# Nanobody contacts with a mycobacterial DUF3562 protein

A phenylalanine on a target helix sits at the center of this site, where side chains from every CDR of the starting nanobody converge. The target is a DUF3562 domain-containing protein from Mycobacteriaceae, and the sequence used may represent one domain of it. All structures and binding outcomes described here are computed rather than measured.

Target sequence: MAAKTEEQVFTEIETRLTAKFADLPPARVTTVIDGARQQFAGSPIRDFVPLLVERRAEQELARLLADDAAR

Starting nanobody: EVQLVESGGGLVQPGGSLTLSCAASGFTFSTYTMAWYRQAPGKKRELVAGILDDGSLKYMDSVKGRFTISRDNAKNSVYLQMNSLRAEDTAVYYCAALKFPPGYSGSVTVYWGQGTLVTVSS

The two are predicted to dock like this:
Amino acid sequence: MAAKTEEQVFTEIETRLTAKFADLPPARVTTVIDGARQQFAGSPIRDFVPLLVERRAEQELARLLADDAAR
Amino acid sequence: EVQLVESGGGLVQPGGSLTLSCAASGFTFSTYTMAWYRQAPGKKRELVAGILDDGSLKYMDSVKGRFTISRDNAKNSVYLQMNSLRAEDTAVYYCAALKFPPGYSGSVTVYWGQGTLVTVSS
């Protein structure tokens, strides 16, 4: 099979993180992922961008979940 | 001066195994993403496997389950264990060191080794 496109990989990331952070609204998960993607949009080497985006988004979502729990 | 020195390439029969090594110097190894790329004749150089500074892993689909990348930050070295080799794995394998800006869309620093040839043939 041909390799997945970058967009297909991000669809999988969004599904995974939405499920992991189910206590956050799905739209908030999407917003965090999109923000992280924007940080790497200009990278000329794309091989690691989805991994870096997922790492950044997961860190931010964990912070947001902790803030919500502290309310 | 940056140096990446690959070793471990050679001729092997299908189904065989090889371990590639890459010894690095001249940069702060632990902060770099380390990777193996390969280039077969007439093809573009493609990622085989990568290991980020935090240990996160990436493999191309065709090598998952057969190849394992690892790093030893104390020895400034990265390794590629290649098992169940196939003729399609024949290529020059390059060690690469990549520094991504922290979350920036900025310049990526890339260093390349000279390559080590892997030939998988009967």

Residues are numbered sequentially along each chain, not by an antibody scheme. The central phenylalanine, target F48, is surrounded by binder T33 and A35 from CDR1, L47 from the framework, L52 and K58 from CDR2, and L98 and F100 from CDR3. Binder Y37 forms a hydrogen bond with target D47, while binder D53 and D54 form salt bridges with target R55. Both chains have a leucine at position 52. Each variant is built from and compared with the incumbent, the best design up to that point.

## CDR2 and the helix bearing target F48

L52F+G103H is disfavored by the calculation, and the starting design remains the incumbent. Binder L52 lies against target F48 and L51, while G103 in CDR3 only grazes target Q39, F40 and R56. The variant cannot be placed reliably, so its contacts are uncertain. Both mutations add bulk and either could crowd the interface.

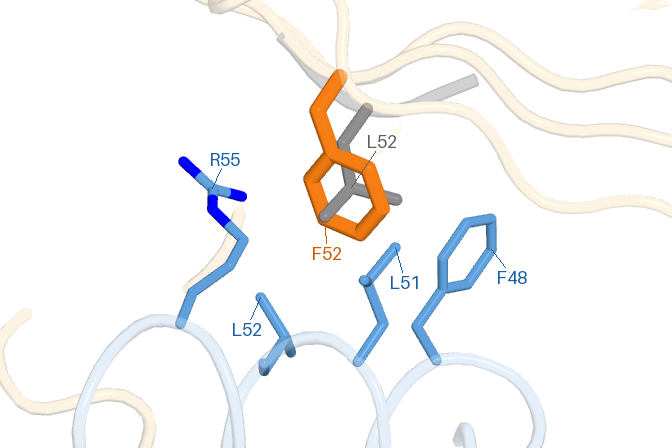
Binder mutation L52F is shown near target F48, L51, L52 and R55, with the old side chain in gray, the new one in orange and target residues in blue. In every panel, a dashed line is a polar contact in that particular model; a bond that most other predictions lack is treated as absent in the text.

For D54W+Y104S, the predicted effect is positive, and both mutations are carried forward. Tryptophan gives up the aspartate's salt bridge and spreads across target L51, L52 and R55. Binder D53 also loses its salt bridge and S56 leaves target L51, but the backbone of binder P101 gains a hydrogen bond to target R56. Position 104 in CDR3 stays marginal, brushing target Q39 and F40 as tyrosine and only Q39 as serine. The gain could reflect added nonpolar contact, a less encumbered CDR3, or both.

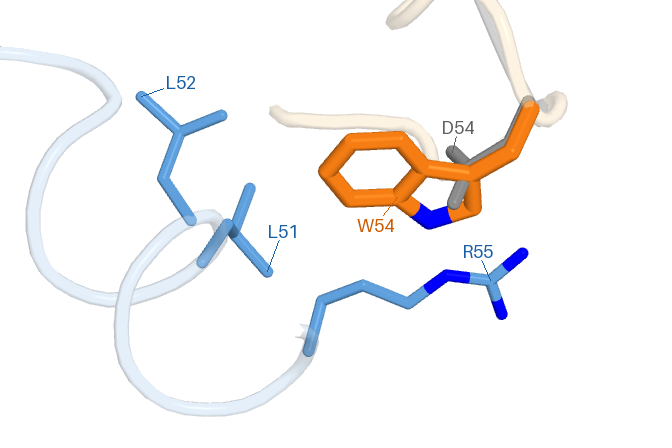
Binder mutation D54W appears beside target L51, L52 and R55.

L52F+L98T is far less likely to bind, by the model. In the incumbent, binder L52 meets target F48, L51 and L52, and binder L98 rests on target I45 and F48. No dependable arrangement emerges for the variant. A rigid ring may fit poorly at 52, and the shorter, more polar threonine probably covers less of the hydrophobic surface than L98 does.

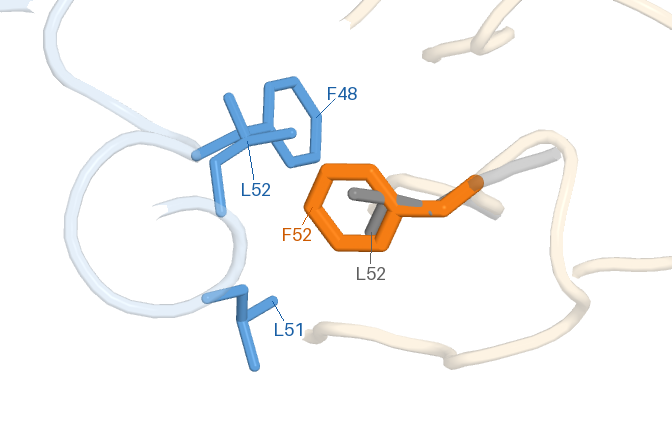
L52F is superimposed on the earlier design's pose, with target F48, L51 and L52.

With G50Y+L52H, the predicted effect is strongly negative. Binder G50 lies just within reach of target F48, and binder L52 covers the adjacent nonpolar patch. The model finds no convincing placement once both change. Tyrosine may need room that only a very small residue leaves, and histidine brings polar ring atoms to a surface of leucines and phenylalanine.

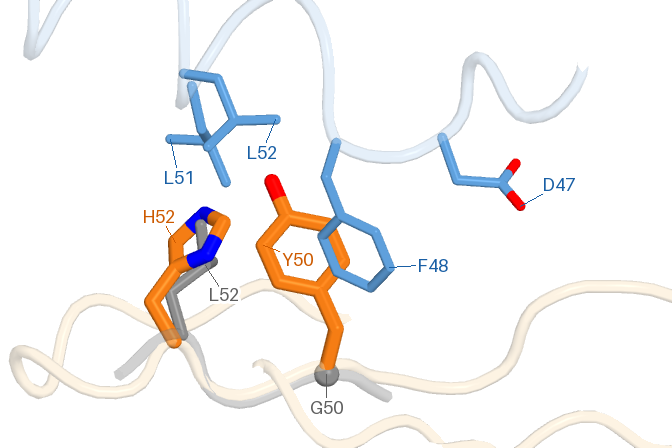
G50Y+L52H is overlaid on the earlier design's pose, near target D47, F48, L51 and L52.

K58R+S104T leaves the prediction essentially unchanged, and the incumbent is retained. Binder K58 lies along target D47 and F48. Arginine keeps the F48 contact and donates a hydrogen bond to the D47 backbone, which suggests that one long, flexible cation can stand in for another. Threonine at 104 loses the serine's faint contact with target Q39.

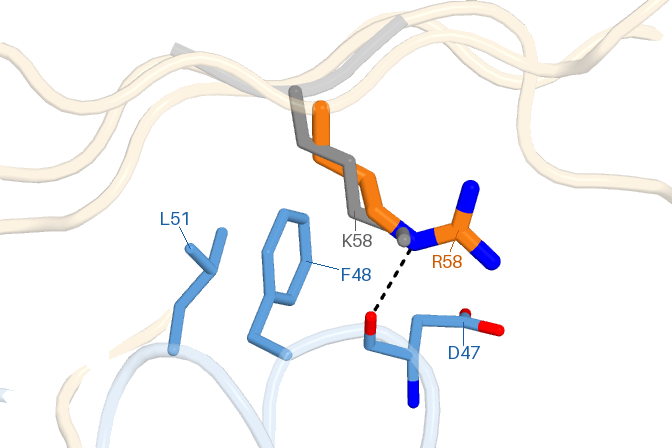
Binder mutation K58R is drawn with target D47, F48 and L51.

L57I+K58Y is strongly disfavored by the calculation. Binder L57 has only glancing contact with target L51, whereas K58 sits directly against target D47 and F48. The variant has no reliable bound geometry. Tyrosine removes a positive charge near an aspartate and replaces a flexible chain with a ring, making it the likelier cause, although the isoleucine may contribute.

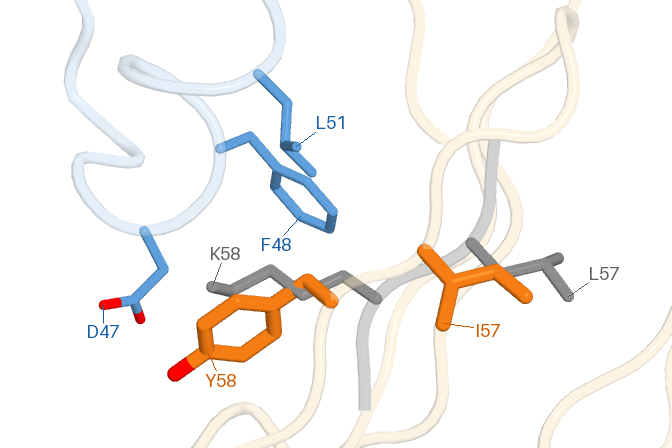
L57I+K58Y is shown alongside target D47, F48 and L51.

At the same positions, L57H+K58F makes the nanobody much less likely to bind, by the model. The lysine's contacts with target D47 and F48 and the leucine's slight contact with target L51 give way to an unresolved complex. Since phenylalanine has no hydroxyl, that group is unlikely to be the whole problem with tyrosine. Both variants also alter position 57, so neither isolates the aromatic ring.

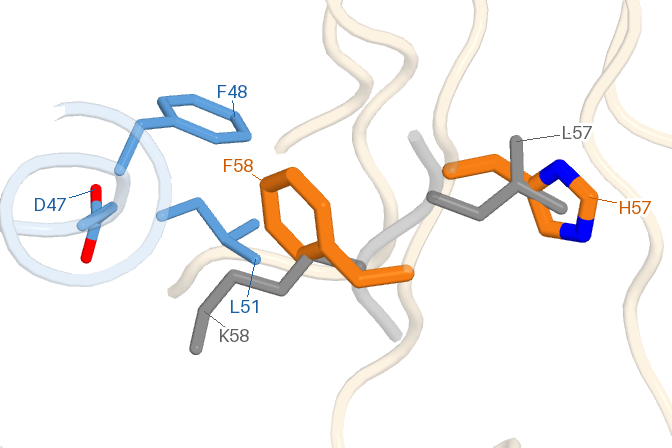
L57H+K58F is placed on the earlier design's pose, beside target D47, F48 and L51.

The predicted effect of L52E+L57W is large and negative. Glutamate puts a charge where binder L52 meets target F48, L51 and L52, and tryptophan enlarges a residue that scarcely reaches target L51. No trustworthy structure is available for the new contacts. Burying a carboxylate among nonpolar side chains is generally costly and could account for the loss.

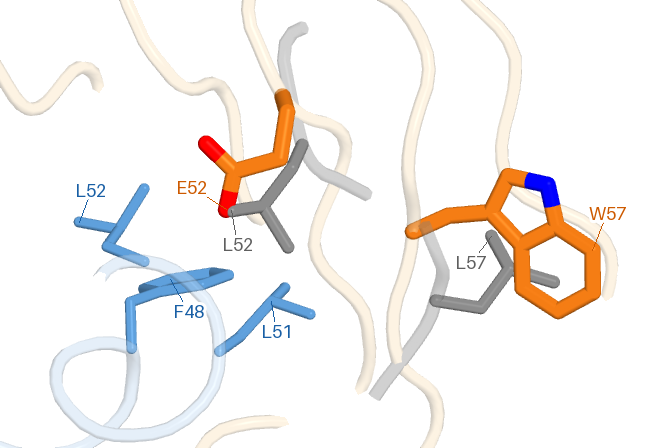
L52E+L57W appears with target F48, L51 and L52.

## The rim of the site and the target loop

A35M+P102R is heavily disfavored by the calculation. The methyl group of binder A35 sits against target F48, and P102 in CDR3 lightly touches target R56. The variant does not settle into a credible complex. Methionine may overfill the space beside F48, while arginine removes proline's backbone restraint and brings a positive charge toward another arginine.

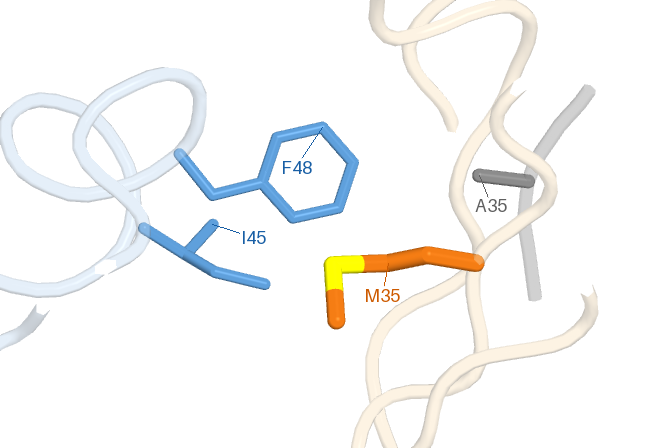
Binder mutation A35M is shown near target I45 and F48.

W54D+P101I is favored by the calculation and becomes the incumbent. Restoring aspartate sacrifices the tryptophan's contacts with target L51 and L52, but both D53 and D54 again pair with target R55. Binder I101 only skims target Q39 and lacks the proline's backbone hydrogen bond to target R56. Nearby, binder F100 gains contact with target I45 and P102 with target F40, while the two L52 residues part. Removing a proline may let CDR3 settle more closely, though that cannot be separated from the restored salt bridges.

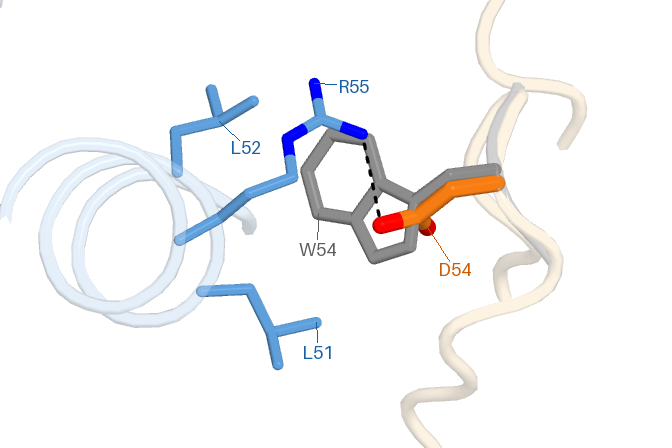
Binder mutation W54D is drawn beside target L51, L52 and R55.

S56T+S105G is more likely to bind, by the model, and both mutations are kept. Threonine, with its extra methyl group, reaches target L51, where the incumbent's serine has no stable contact, and binder K58 now meets L51 too. In CDR3, S105 merely grazes target G42, whereas G105 forms backbone-to-backbone hydrogen bonds with target A41, G42 and S43. Binder G106 adds a similar bond with target Q39. Glycine's small size and conformational freedom plausibly let the two main chains approach, although T56 may share the credit.

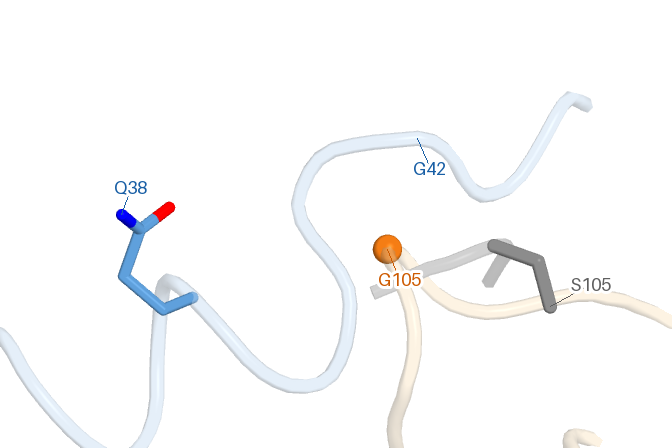
Binder mutation S105G is shown with target Q38 and G42.

For T33N+V110I, the predicted effect is negative. Binder T33 rests on target F48, but asparagine leaves the ring and only brushes target L52. At the base of CDR3, isoleucine makes less contact with target I45 than V110 does, despite being larger. Binder L98 gains contact with F48, evidently without compensating. The compact, branched originals appear to fit these surfaces better.

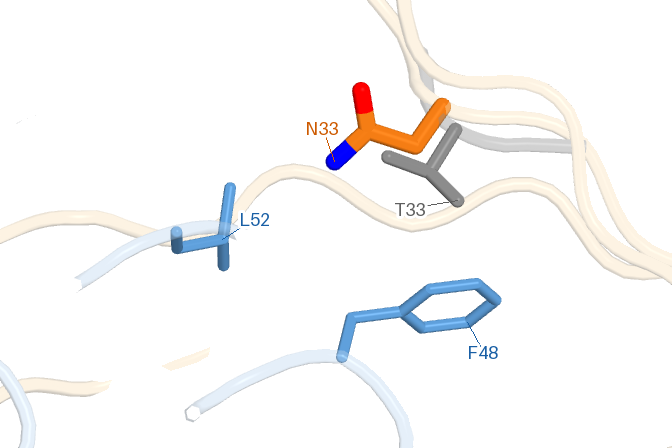
Binder mutation T33N appears near target F48 and L52.

## The CDR3 backbone and the CDR2 edge

K58W+G105T is strongly disfavored by the calculation. Tryptophan retains the lysine's contact with target L51 but loses target D47 and F48. Threonine at 105 forfeits the backbone bonds to target A41, G42 and S43, keeping only a slight touch on G42, and binder G106 loses its bond to target Q39. Disruption of two separate regions may explain the size of the drop.

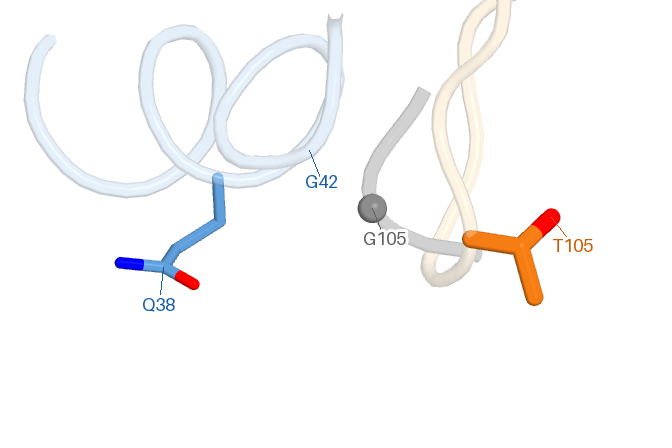
Binder mutation G105T is drawn next to target Q38 and G42.

D54W+T56E is about as likely to bind as the incumbent, by the model, and is not adopted. Tryptophan again covers target L51, L52 and R55 at the cost of the salt bridges from binder positions 53 and 54. Glutamate at 56 maintains the threonine's contact with target L51. Nonpolar coverage and charge pairing may be comparable ways to engage this part of the helix, although opposing effects of the two mutations could also cancel.

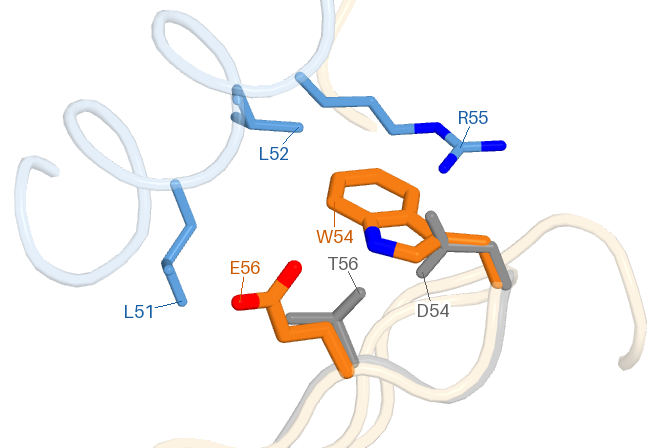
D54W+T56E is shown beside target L51, L52 and R55.

G105Q+G106T has a negative predicted effect. Glutamine at 105 has no persistent contact with the target, so the glycine's bonds to the target loop disappear. Threonine at 106 still forms a hydrogen bond with the backbone of target Q39 and adds contact with target F40, G42 and S43. Binder L98 also gains target F48, and P102 gains Q39. The extra packing seems insufficient to replace the main-chain pairing at 105.

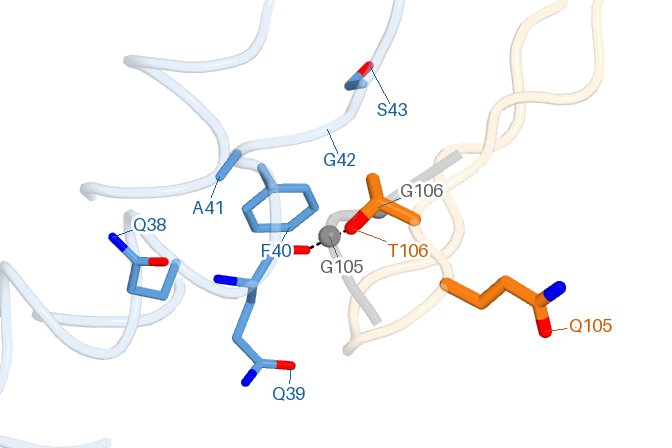
G105Q+G106T appears along target Q38, Q39, F40, A41, G42 and S43.

With D54P+G103Q, the nanobody is far less likely to bind, by the model. Proline at 54 loses the salt bridge with target R55 and makes no lasting contact in its place. In the incumbent, the backbone of binder G103 forms hydrogen bonds with target Q39, which glutamine hardly reaches. Binder Y37 also loses its packing against target D47, although F100 gains target F40 and P102 gains Q39. The loss of polar contacts in both CDRs probably dominates, and proline may additionally distort CDR2.

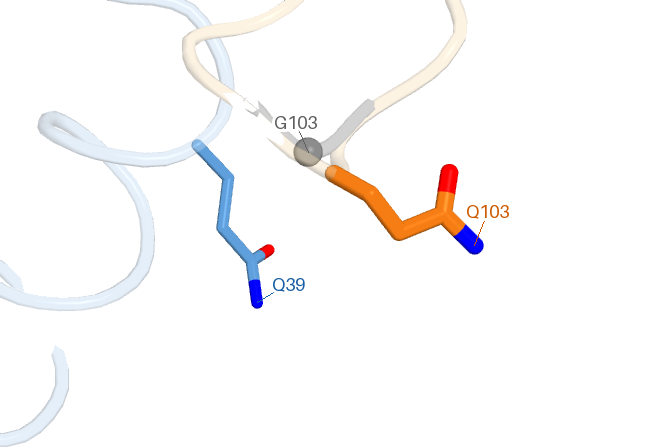
Binder mutation G103Q is shown with target Q39.

T33N+D54N is disfavored by the calculation. Asparagine at 54 stays against target R55 but replaces the salt bridge with a hydrogen bond from a neutral side chain. Asparagine at 33 again trades target F48 for marginal contact with target L52, while binder L98 picks up F48. Both variants containing T33N fare worse, which points toward threonine at this position, although neither tests it alone.

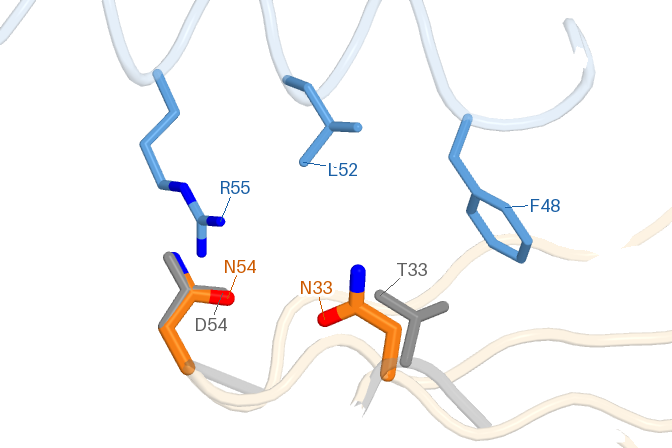
T33N+D54N is drawn with target F48, L52 and R55.

The predicted effect of G103T+G105I is negative. Threonine at 103 preserves the main-chain pairing with target Q39 but loses the glycine's other bond to that residue. Isoleucine at 105 gives up the bonds to target A41, G42 and S43 and only grazes G42. Binder G106 loses its bond to Q39, while F100 gains target F40. As with threonine and glutamine, a side chain at 105 appears to keep CDR3 from pairing with the target loop.

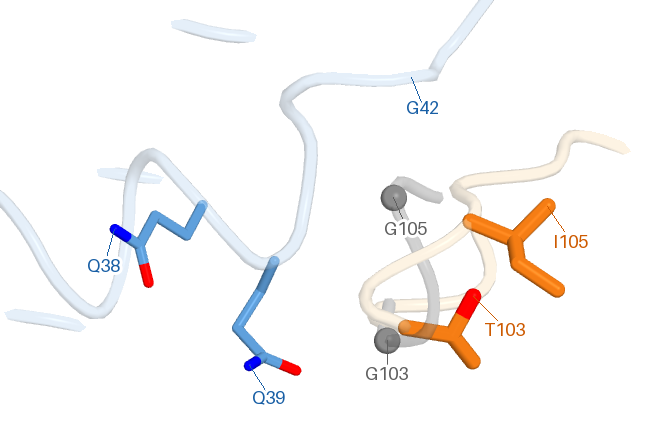
G103T+G105I is shown near target Q38, Q39 and G42.

## The assembled interface

The best design overall is the incumbent established by S56T+S105G. It carries S56T+P101I+Y104S+S105G relative to the start, with position 54 back to aspartate. It is far more likely to bind than the starting nanobody, by the model, and its interface is predicted with confidence.

Final nanobody: EVQLVESGGGLVQPGGSLTLSCAASGFTFSTYTMAWYRQAPGKKRELVAGILDDGTLKYMDSVKGRFTISRDNAKNSVYLQMNSLRAEDTAVYYCAALKFIPGSGGSVTVYWGQGTLVTVSS

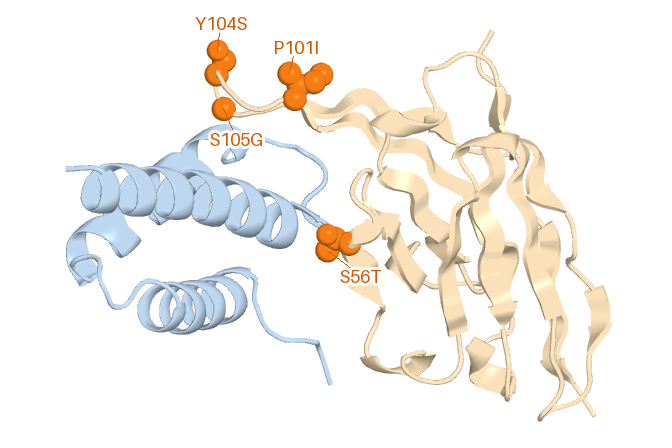
The whole final complex is shown with the target in pale blue, the binder in pale orange and side chains that differ from the start as orange spheres.

Around target F48, the predictions favor a close, largely nonpolar enclosure: compact binder residues at T33 and A35, leucines at 47 and 52, and the ring of F100. Binder L98, V108 and V110 extend the hydrophobic contact to target I45, and T56 meets target L51. Beside target D47, the favored designs retain the hydrogen bond from binder Y37 and a long cation at 58, where arginine appears to be an acceptable substitute for lysine. Target R55 is well served by binder D53 and D54, with tryptophan at 54 a plausible alternative.

Along target Q39 to S43, the predictions favor backbone hydrogen bonds from a glycine-rich CDR3, most clearly through G105, supported by G103 and G106. They weigh against any of the tested side chains at 105, aromatic or charged replacements for binder L52, aromatic rings at 58, added bulk at 35 or 50, asparagine at 33 and proline at 54. Because every variant pairs two mutations, these preferences for individual positions remain inferences.